# Reading a minibinder interface on an actinomycete phospholipase

The target is a phospholipase from Actinomycetes, possibly one domain of it: MAADGRARPRTHTGASVVSLPETRALHLDPEHALGPATAFVRDSTEFAHLHGPFDGSLHLLLPEREAAEAVARGWGEFHPLVVEGRCPPTLIMVYGPRDGGELETVWELVRRSHAFASGQIL

The starting design is a 63-residue minibinder: MKKLYELLEKYIEARIKEEEGNSEEAKKLYEEVDKEIEEVFSETSPKEIQEAIFDLLEEVLKV

Here is the predicted structure of the unmutated complex.
């Protein structure tokens, strides 16, 4: 009963598949990227990236209902590609936190995105 | 910026202690964070805060 793939899903940093080269992104190792294709960017294992040079928004993917809820509650916006119908409605841009309560929410969204990508939630 | 990273590292440690079931230690760390977070965040743009969060996520989420 060694640790299963959920104990500490393996993640590494790399360039974003879809953004500018200086954009930092989080990827899962392929054997740990157990979530559906909608949890990732364009056939990759990228599940989050920081849009740092431009506005500092955190782009991440969540289950469709959770993404819609986060947007509805004002935590972020659907990515323009989602609005244009070019990406699944799992990709959102999360605003940077301004206080401790917002920090807690942003942290939870990131943890949920990671869980989604690693196959721990639907 | 140094204050920001120290604050966020403490926040992350509190989250980890909470996940480990160390509620008492987590509570102490959250209280320390709560004392400083308003001032530190008021000195820092949301962009800079987001960048610091991302830097620390790379560290925390590594295998």
């Amino acid at each position: 009963m060694a640790a299963d793939g959920r104990a500490r899903p393996r993640t590494h940093t790399g360039a974003s598949v879809v953004s500018l080269p200086e954009t930092r992104a989080l990827h899962l190792d392929p054997e740990h990227a157990l979530g559906p294709a909608t949890a990732f960017v364009r056939d990759s294992t990228e599940f989050a990236h920081l849009h740092g040079p431009f506005d500092g928004s955190l782009h991440l993917l969540l289950p469709e209902r959770e993404a819609a809820e986060a947007v509805a509650r004002g935590w972020g916006e659907f990515h323009p590609l989602v609005v244009e119908g070019r990406c699944p409605p799992t990709l959102i841009m999360v605003y940077g936190p301004r206080d401790g309560g917002e920090l807690e929410t942003v942290w939870e969204l990131v943890r949920r995105s990671h869980a989604f990508a690693s196959g721990q939630i639907l | 910026m140094k204050k920001l990273y120290e604050l966020l590292e403490k926040y992350i440690e509190a989250r980890i202690k909470e996940e480990e079931g160390n509620s008492e230690e987590a509570k102490k760390l959250y209280e320390e964070v709560d004392k400083e977070i308003e001032e530190v965040f008021s000195e820092t743009s949301p962009k800079e805060i987001q960048e610091a969060i991302f830097d620390l996520l790379e560290e925390v989420l590594k295998v």

The site combines a target helix bearing Leu103 and Trp107, the preceding loop around Pro97, and a strand surface around Leu26, Leu50 and Leu58. The binder's first helix lies against the target helix, while its third reaches across all three patches. All structures and binding changes here are computed predictions, not measurements.

Mutations are always in the binder, and each variant is built on the running best, initially the starting design.

## The target helix and neighbouring strands

Scoring places a variant with arginine 15 to isoleucine, proline 46 to histidine and lysine 47 to leucine below the running best. Originally, Arg15 forms a salt bridge with target Glu108, Pro46 touches target Gly96, and Lys47 hydrogen-bonds to the target backbone at Gly52. The variant has no reliable pose, but isoleucine and leucine side chains cannot make those polar links.

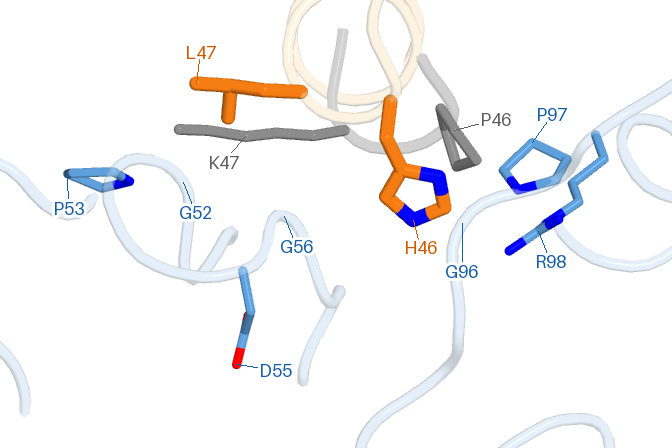
Lysine 47 to leucine and proline 46 to histidine near target Gly52, Asp55 and Gly96, with old side chains gray, new ones orange and target residues blue. Only one of the repeated predictions is pictured each time, with dashes for its possible hydrogen bonds; some don't hold up in repeat predictions, and the text doesn't count them.

Carrying leucine 8 to tyrosine, isoleucine 49 to asparagine and leucine 57 to tyrosine, the binder is predicted to be greatly impaired. The original side chains cover target Leu103, Pro97 and Trp107, respectively. No dependable structure emerges, though bulkier or more polar replacements may fit this hydrophobic surface poorly.

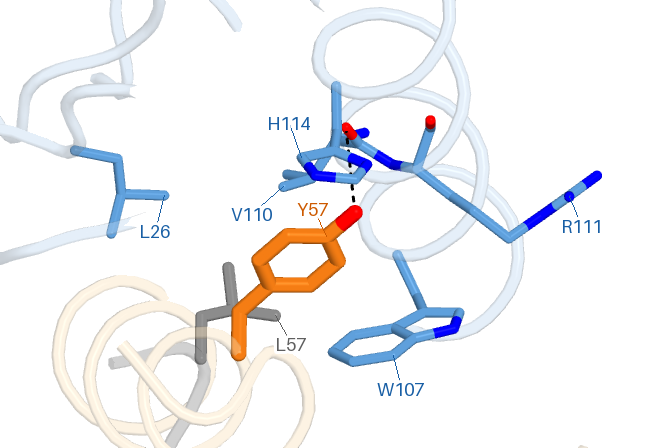
Leucine 57 to tyrosine beside target Leu26, Trp107 and Val110.

Changing phenylalanine 54 to leucine and valine 63 to tryptophan hurts predicted binding. Phe54 sits among target Arg24, Ala25, Leu26, His49, Leu50 and Leu58, whereas Val63 only grazes the target. Leucine may underfill that pocket, although its placement is uncertain.

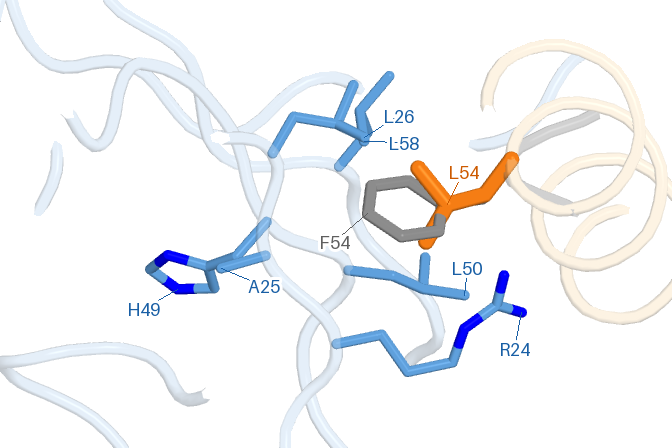
Phenylalanine 54 to leucine among target Leu26, Leu50 and Leu58.

The variant with phenylalanine 54 to leucine and aspartate 55 to glutamate is expected to bind worse. Asp55 pairs with target Arg24, and glutamate keeps the charge on a longer arm. The new contacts are unresolved, but the missing ring is again a suspect.

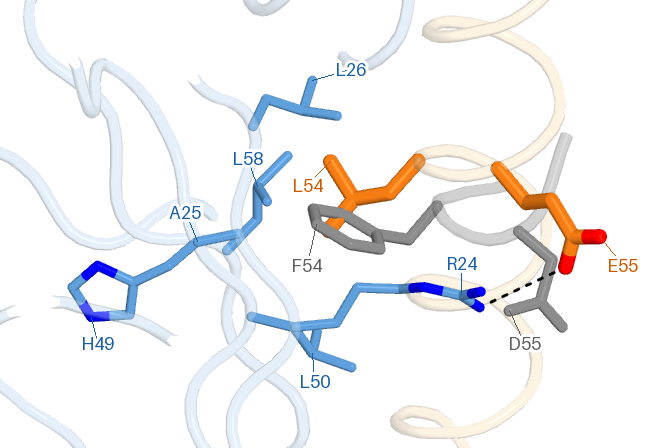
Phenylalanine 54 to leucine and aspartate 55 to glutamate near target Arg24 and Leu50.

Isoleucine 49 to tyrosine with valine 63 to tryptophan scores far below the running best. Ile49 rests on target Pro97, where a large ring might be hard to accommodate. Without a trustworthy pose, neither mutation can be singled out.

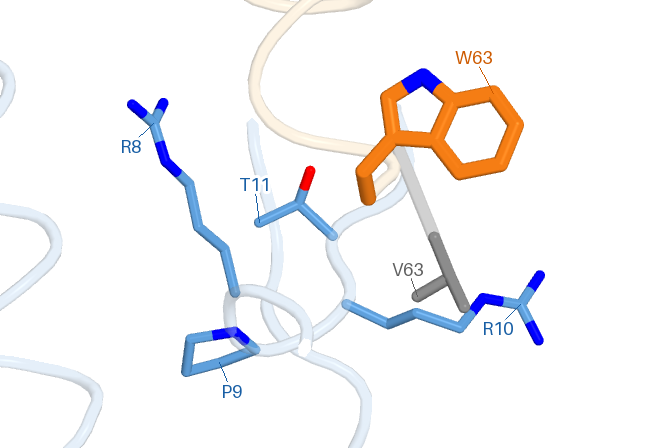
Valine 63 to tryptophan beside target Arg8, Pro9 and Arg10.

## Around target Thr11 and Trp107

With valine 60 to alanine and lysine 62 to asparagine, the binder is greatly improved in modelled binding, and both mutations carry forward. The old residues hardly reach the target. Now Ala60 touches target Trp107, while Asn62 meets target Arg10 and hydrogen-bonds to the backbone of Thr11.

Nearby, binder Leu57 gains target Leu26, and binder Glu58 gains target His12 while losing its salt bridge to Arg24. The smaller alanine may let the helix settle closer while the amide anchors its end, but their contributions cannot be separated.

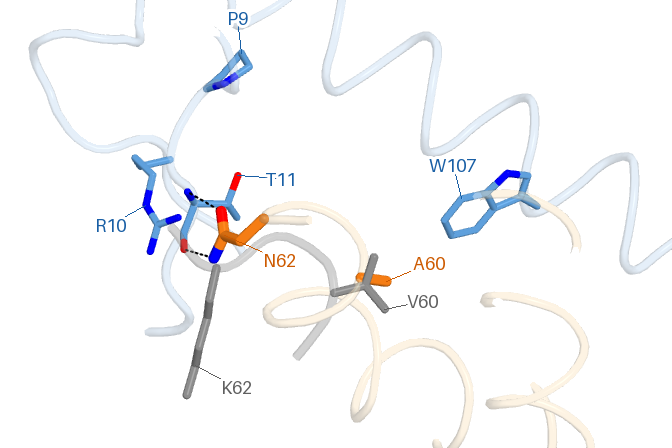
Lysine 62 to asparagine and valine 60 to alanine with target Arg10, Thr11 and Trp107.

Changing tyrosine 11 to phenylalanine, isoleucine 16 to leucine and isoleucine 53 to phenylalanine helps predicted binding, so all three join the running best. Phe11 keeps target Leu103 and Trp107 and adds Glu104. Leu16 reaches target Trp107, where isoleucine made no steady contact. Phe53 gives up target Pro97 but spans Leu103, Val106 and Trp107. Together they plausibly enclose the hydrophobic face of the target helix more completely.

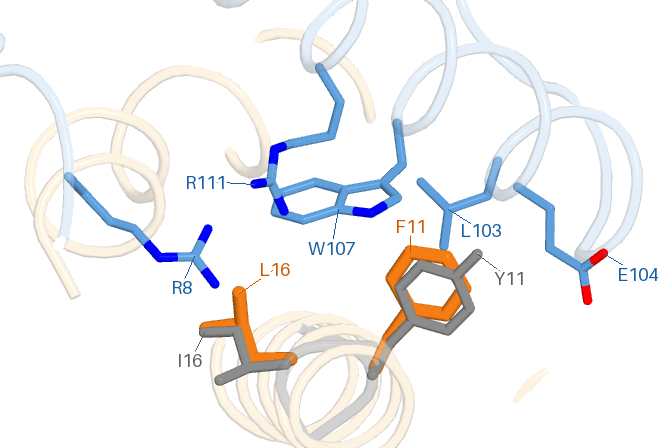
Tyrosine 11 to phenylalanine and isoleucine 16 to leucine against target Leu103, Glu104 and Trp107.

## The aromatic core and flanking loops

The variant combining arginine 15 to lysine, glutamate 19 to methionine and phenylalanine 54 to tyrosine is predicted to bind far worse. Lys15 pairs with target Glu104 instead of Glu108, and Met19 forfeits salt bridges to target Arg8 and Arg111. The pose shifts, with Tyr54 leaving target Leu26 and His49 and hydrogen-bonding to the Gly56 backbone. Both the lost charge pairing and the hydroxyl's need for a partner could contribute.

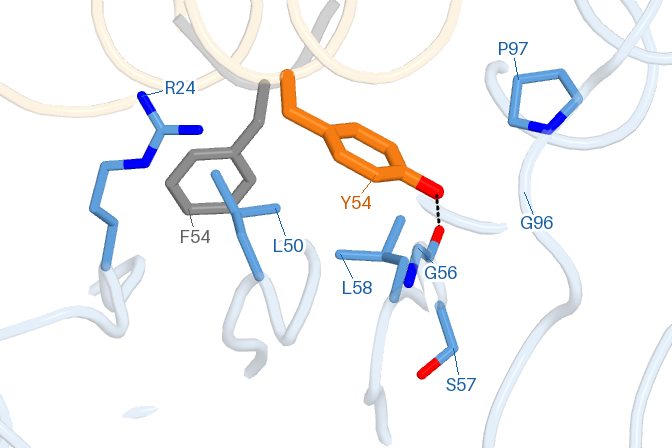
Phenylalanine 54 to tyrosine near target Leu50, Gly56 and Pro97.

The calculation puts lysine 47 to asparagine, isoleucine 49 to phenylalanine and glutamate 51 to glutamine, taken together, below the running best. Asn47 gains hydrogen bonds to the target backbone at Pro53 and Gly56, Phe49 adds target Leu103, and Gln51 bonds to target Arg24, His51 and Gly52. Binder Glu19 loses target Arg8, but the contacts do not readily explain the decline.

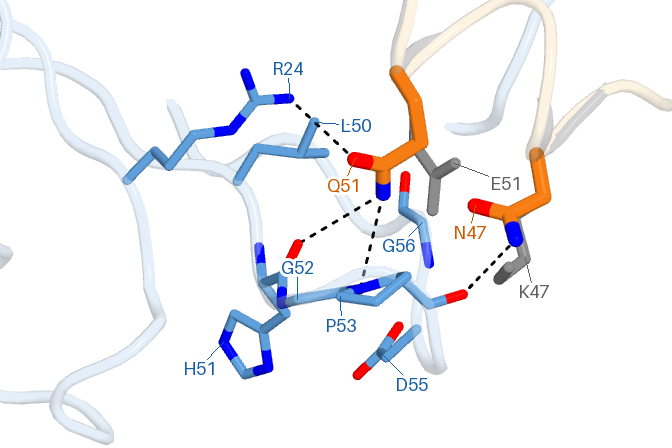
Lysine 47 to asparagine and glutamate 51 to glutamine near target Arg24, Gly52 and Gly56.

Carrying phenylalanine 11 to valine and phenylalanine 53 to valine, the binder is severely impaired in computed binding. Both rings cover target Leu103 and Trp107. The variant cannot be placed confidently, but valine is probably too short to replace them, and it also favors helices less.

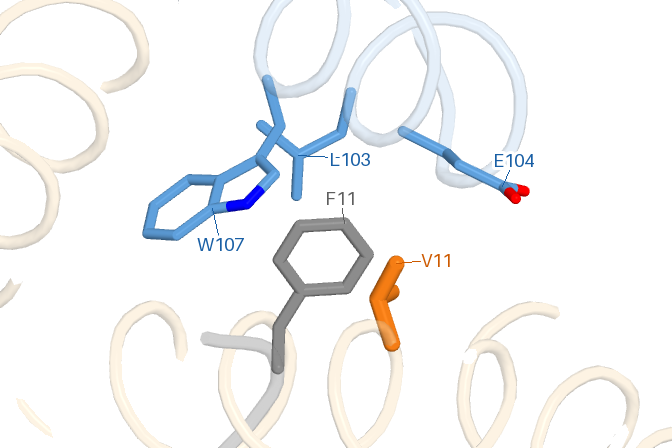
Phenylalanine 11 to valine opposite target Leu103, Glu104 and Trp107.

Mutating phenylalanine 41 to valine and phenylalanine 54 to alanine sharply hurts predicted binding. This removes one ring from target Arg98, Asp99 and Leu103 and another from the strand pocket. Lost hydrophobic burial is a likely cause, though no firm pose confirms it.

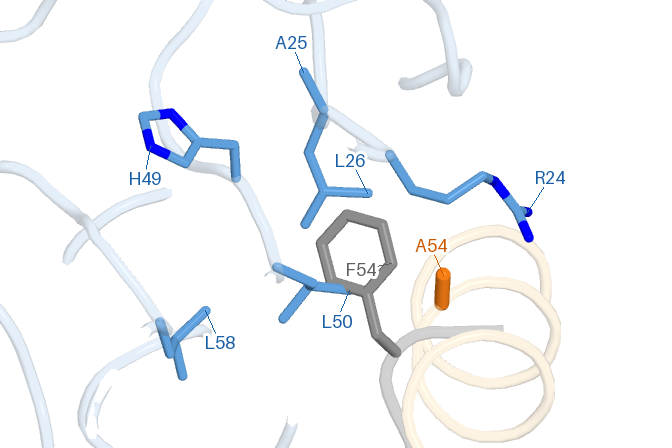
Phenylalanine 54 to alanine among target Leu26, His49 and Leu50.

## The polar contacts

The variant with arginine 15 to methionine and glutamate 58 to leucine is expected to bind less well. Met15 keeps target Trp107 but loses the Glu108 salt bridge. Binder Leu58 adds target Thr11 and Leu26 but cannot keep glutamate's hydrogen bond to Thr13. Binder Phe11 also slips off target Trp107, so the added nonpolar contact apparently fails to cover the losses.

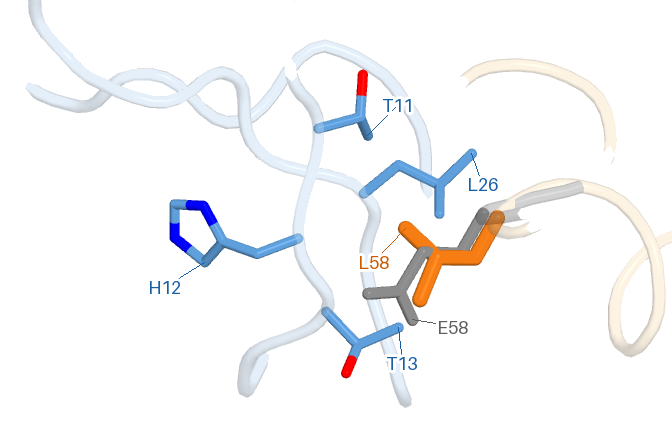
Glutamate 58 to leucine beside target His12, Thr13 and Leu26.

Scoring ranks the combination of arginine 15 to leucine, glutamate 51 to aspartate and glutamate 58 to arginine far below the running best. Asp51 gains a salt bridge with target Arg24, but Leu15 cannot pair with target Glu108, and Arg58 touches target Thr13 without a hydrogen bond. Binder Glu18 also ends up near target Glu104, suggesting a poorer charge match overall.

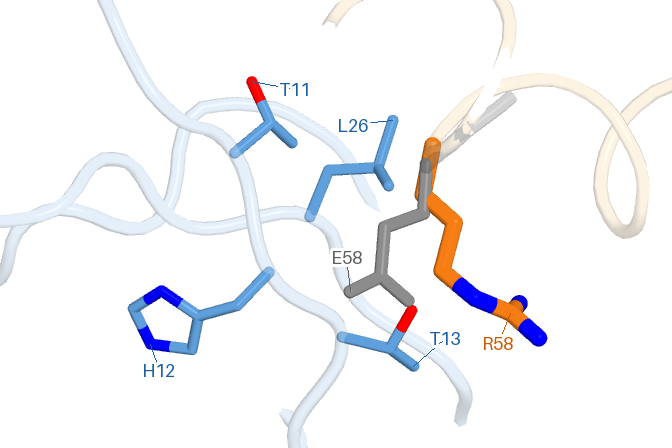
Glutamate 58 to arginine beside target Thr11, His12 and Thr13.

With lysine 47 to arginine, glutamine 50 to asparagine and aspartate 55 to asparagine, the binder is impaired in modelled binding. Gln50 hydrogen-bonds to the target backbone at Gly56, Val94 and Tyr95, while the shorter Asn50 keeps only the Gly56 bond. Neutral Asn55 loses target Arg24. A new bond from Arg47 to the target Gly52 backbone seems insufficient compensation.

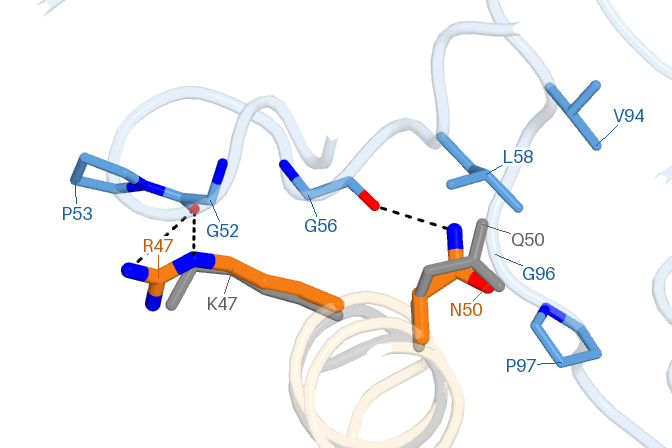
Glutamine 50 to asparagine and lysine 47 to arginine near target Gly52, Gly56 and Val94.

## The pocket around target Leu26 and Leu50

Changing phenylalanine 11 to valine, isoleucine 12 to glutamine and phenylalanine 54 to leucine hurts predicted binding badly. Phe11 and Ile12 both lie against target Trp107, so the helix patch and the pocket probably suffer together. The resulting arrangement is uncertain.

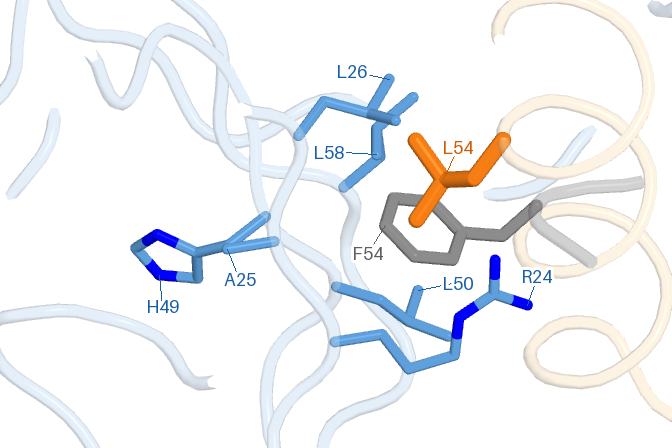
Phenylalanine 54 to leucine with target Ala25, Leu26 and His49.

The variant with lysine 47 to tyrosine and phenylalanine 54 to leucine is predicted to bind much worse. Tyr47 trades target Asp55 for Leu50, Gly52 and Pro53. Leu54 retains only target Arg24 and Leu26, and binder Gln50 loses packing against target Gly56 and Leu58. This fits an underfilled pocket, although Tyr47 may share the blame.

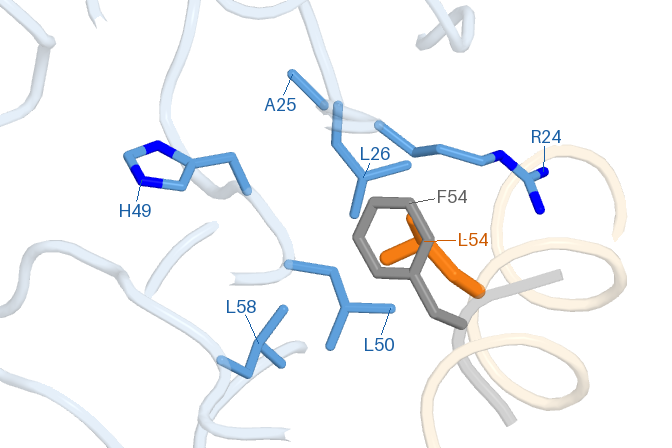
Phenylalanine 54 to leucine with target Arg24, Leu26 and Leu58.

Isoleucine 49 to arginine, phenylalanine 54 to isoleucine and glutamate 58 to arginine together score far below the running best. Arg49 swaps packing on target Pro97 for a hydrogen bond to its backbone, Ile54 misses target Ala25 and Leu58, and Arg58 loses the hydrogen bond to target Thr13. Again, an aliphatic side chain appears unable to match the ring's reach.

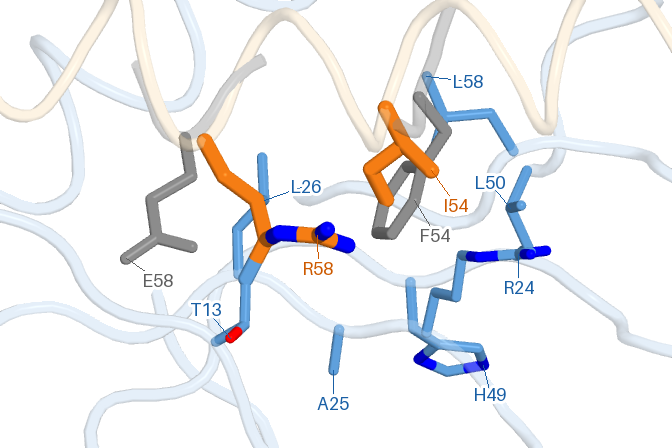
Phenylalanine 54 to isoleucine and glutamate 58 to arginine near target Thr13, Leu26 and Leu50.

## What this target wants

The best design overall carries tyrosine 11 to phenylalanine, isoleucine 16 to leucine, isoleucine 53 to phenylalanine, valine 60 to alanine and lysine 62 to asparagine. It is predicted to bind far better than the start, with a confidently modelled interface.

Its sequence is: MKKLYELLEKFIEARLKEEEGNSEEAKKLYEEVDKEIEEVFSETSPKEIQEAFFDLLEEALNV

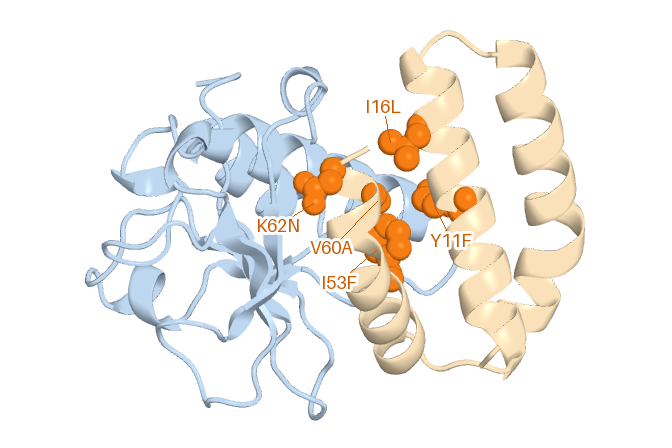
The final complex, with the target pale blue, the binder pale orange and side chains that differ from the start as orange spheres.

Since every variant combines mutations, preferences at single positions are inferences. The predictions favor a hydrophobic wrap around target Leu103 and Trp107, built from binder Phe11, Phe41 and Phe53, aliphatic residues at 8, 12, 16 and 57, and a small Ala60. They also favor binder Phe54 in the strand pocket and Ile49 against target Pro97, as every variant replacing either fares worse.

Around that core, they favor amides at binder positions 50 and 62 that reach the target backbone, along with binder Arg15, Glu19, Lys47, Asp55 and Glu58. They argue against shrinking the core rings, adding a hydroxyl at 54, or trading salt bridges and hydrogen bonds for extra nonpolar contact.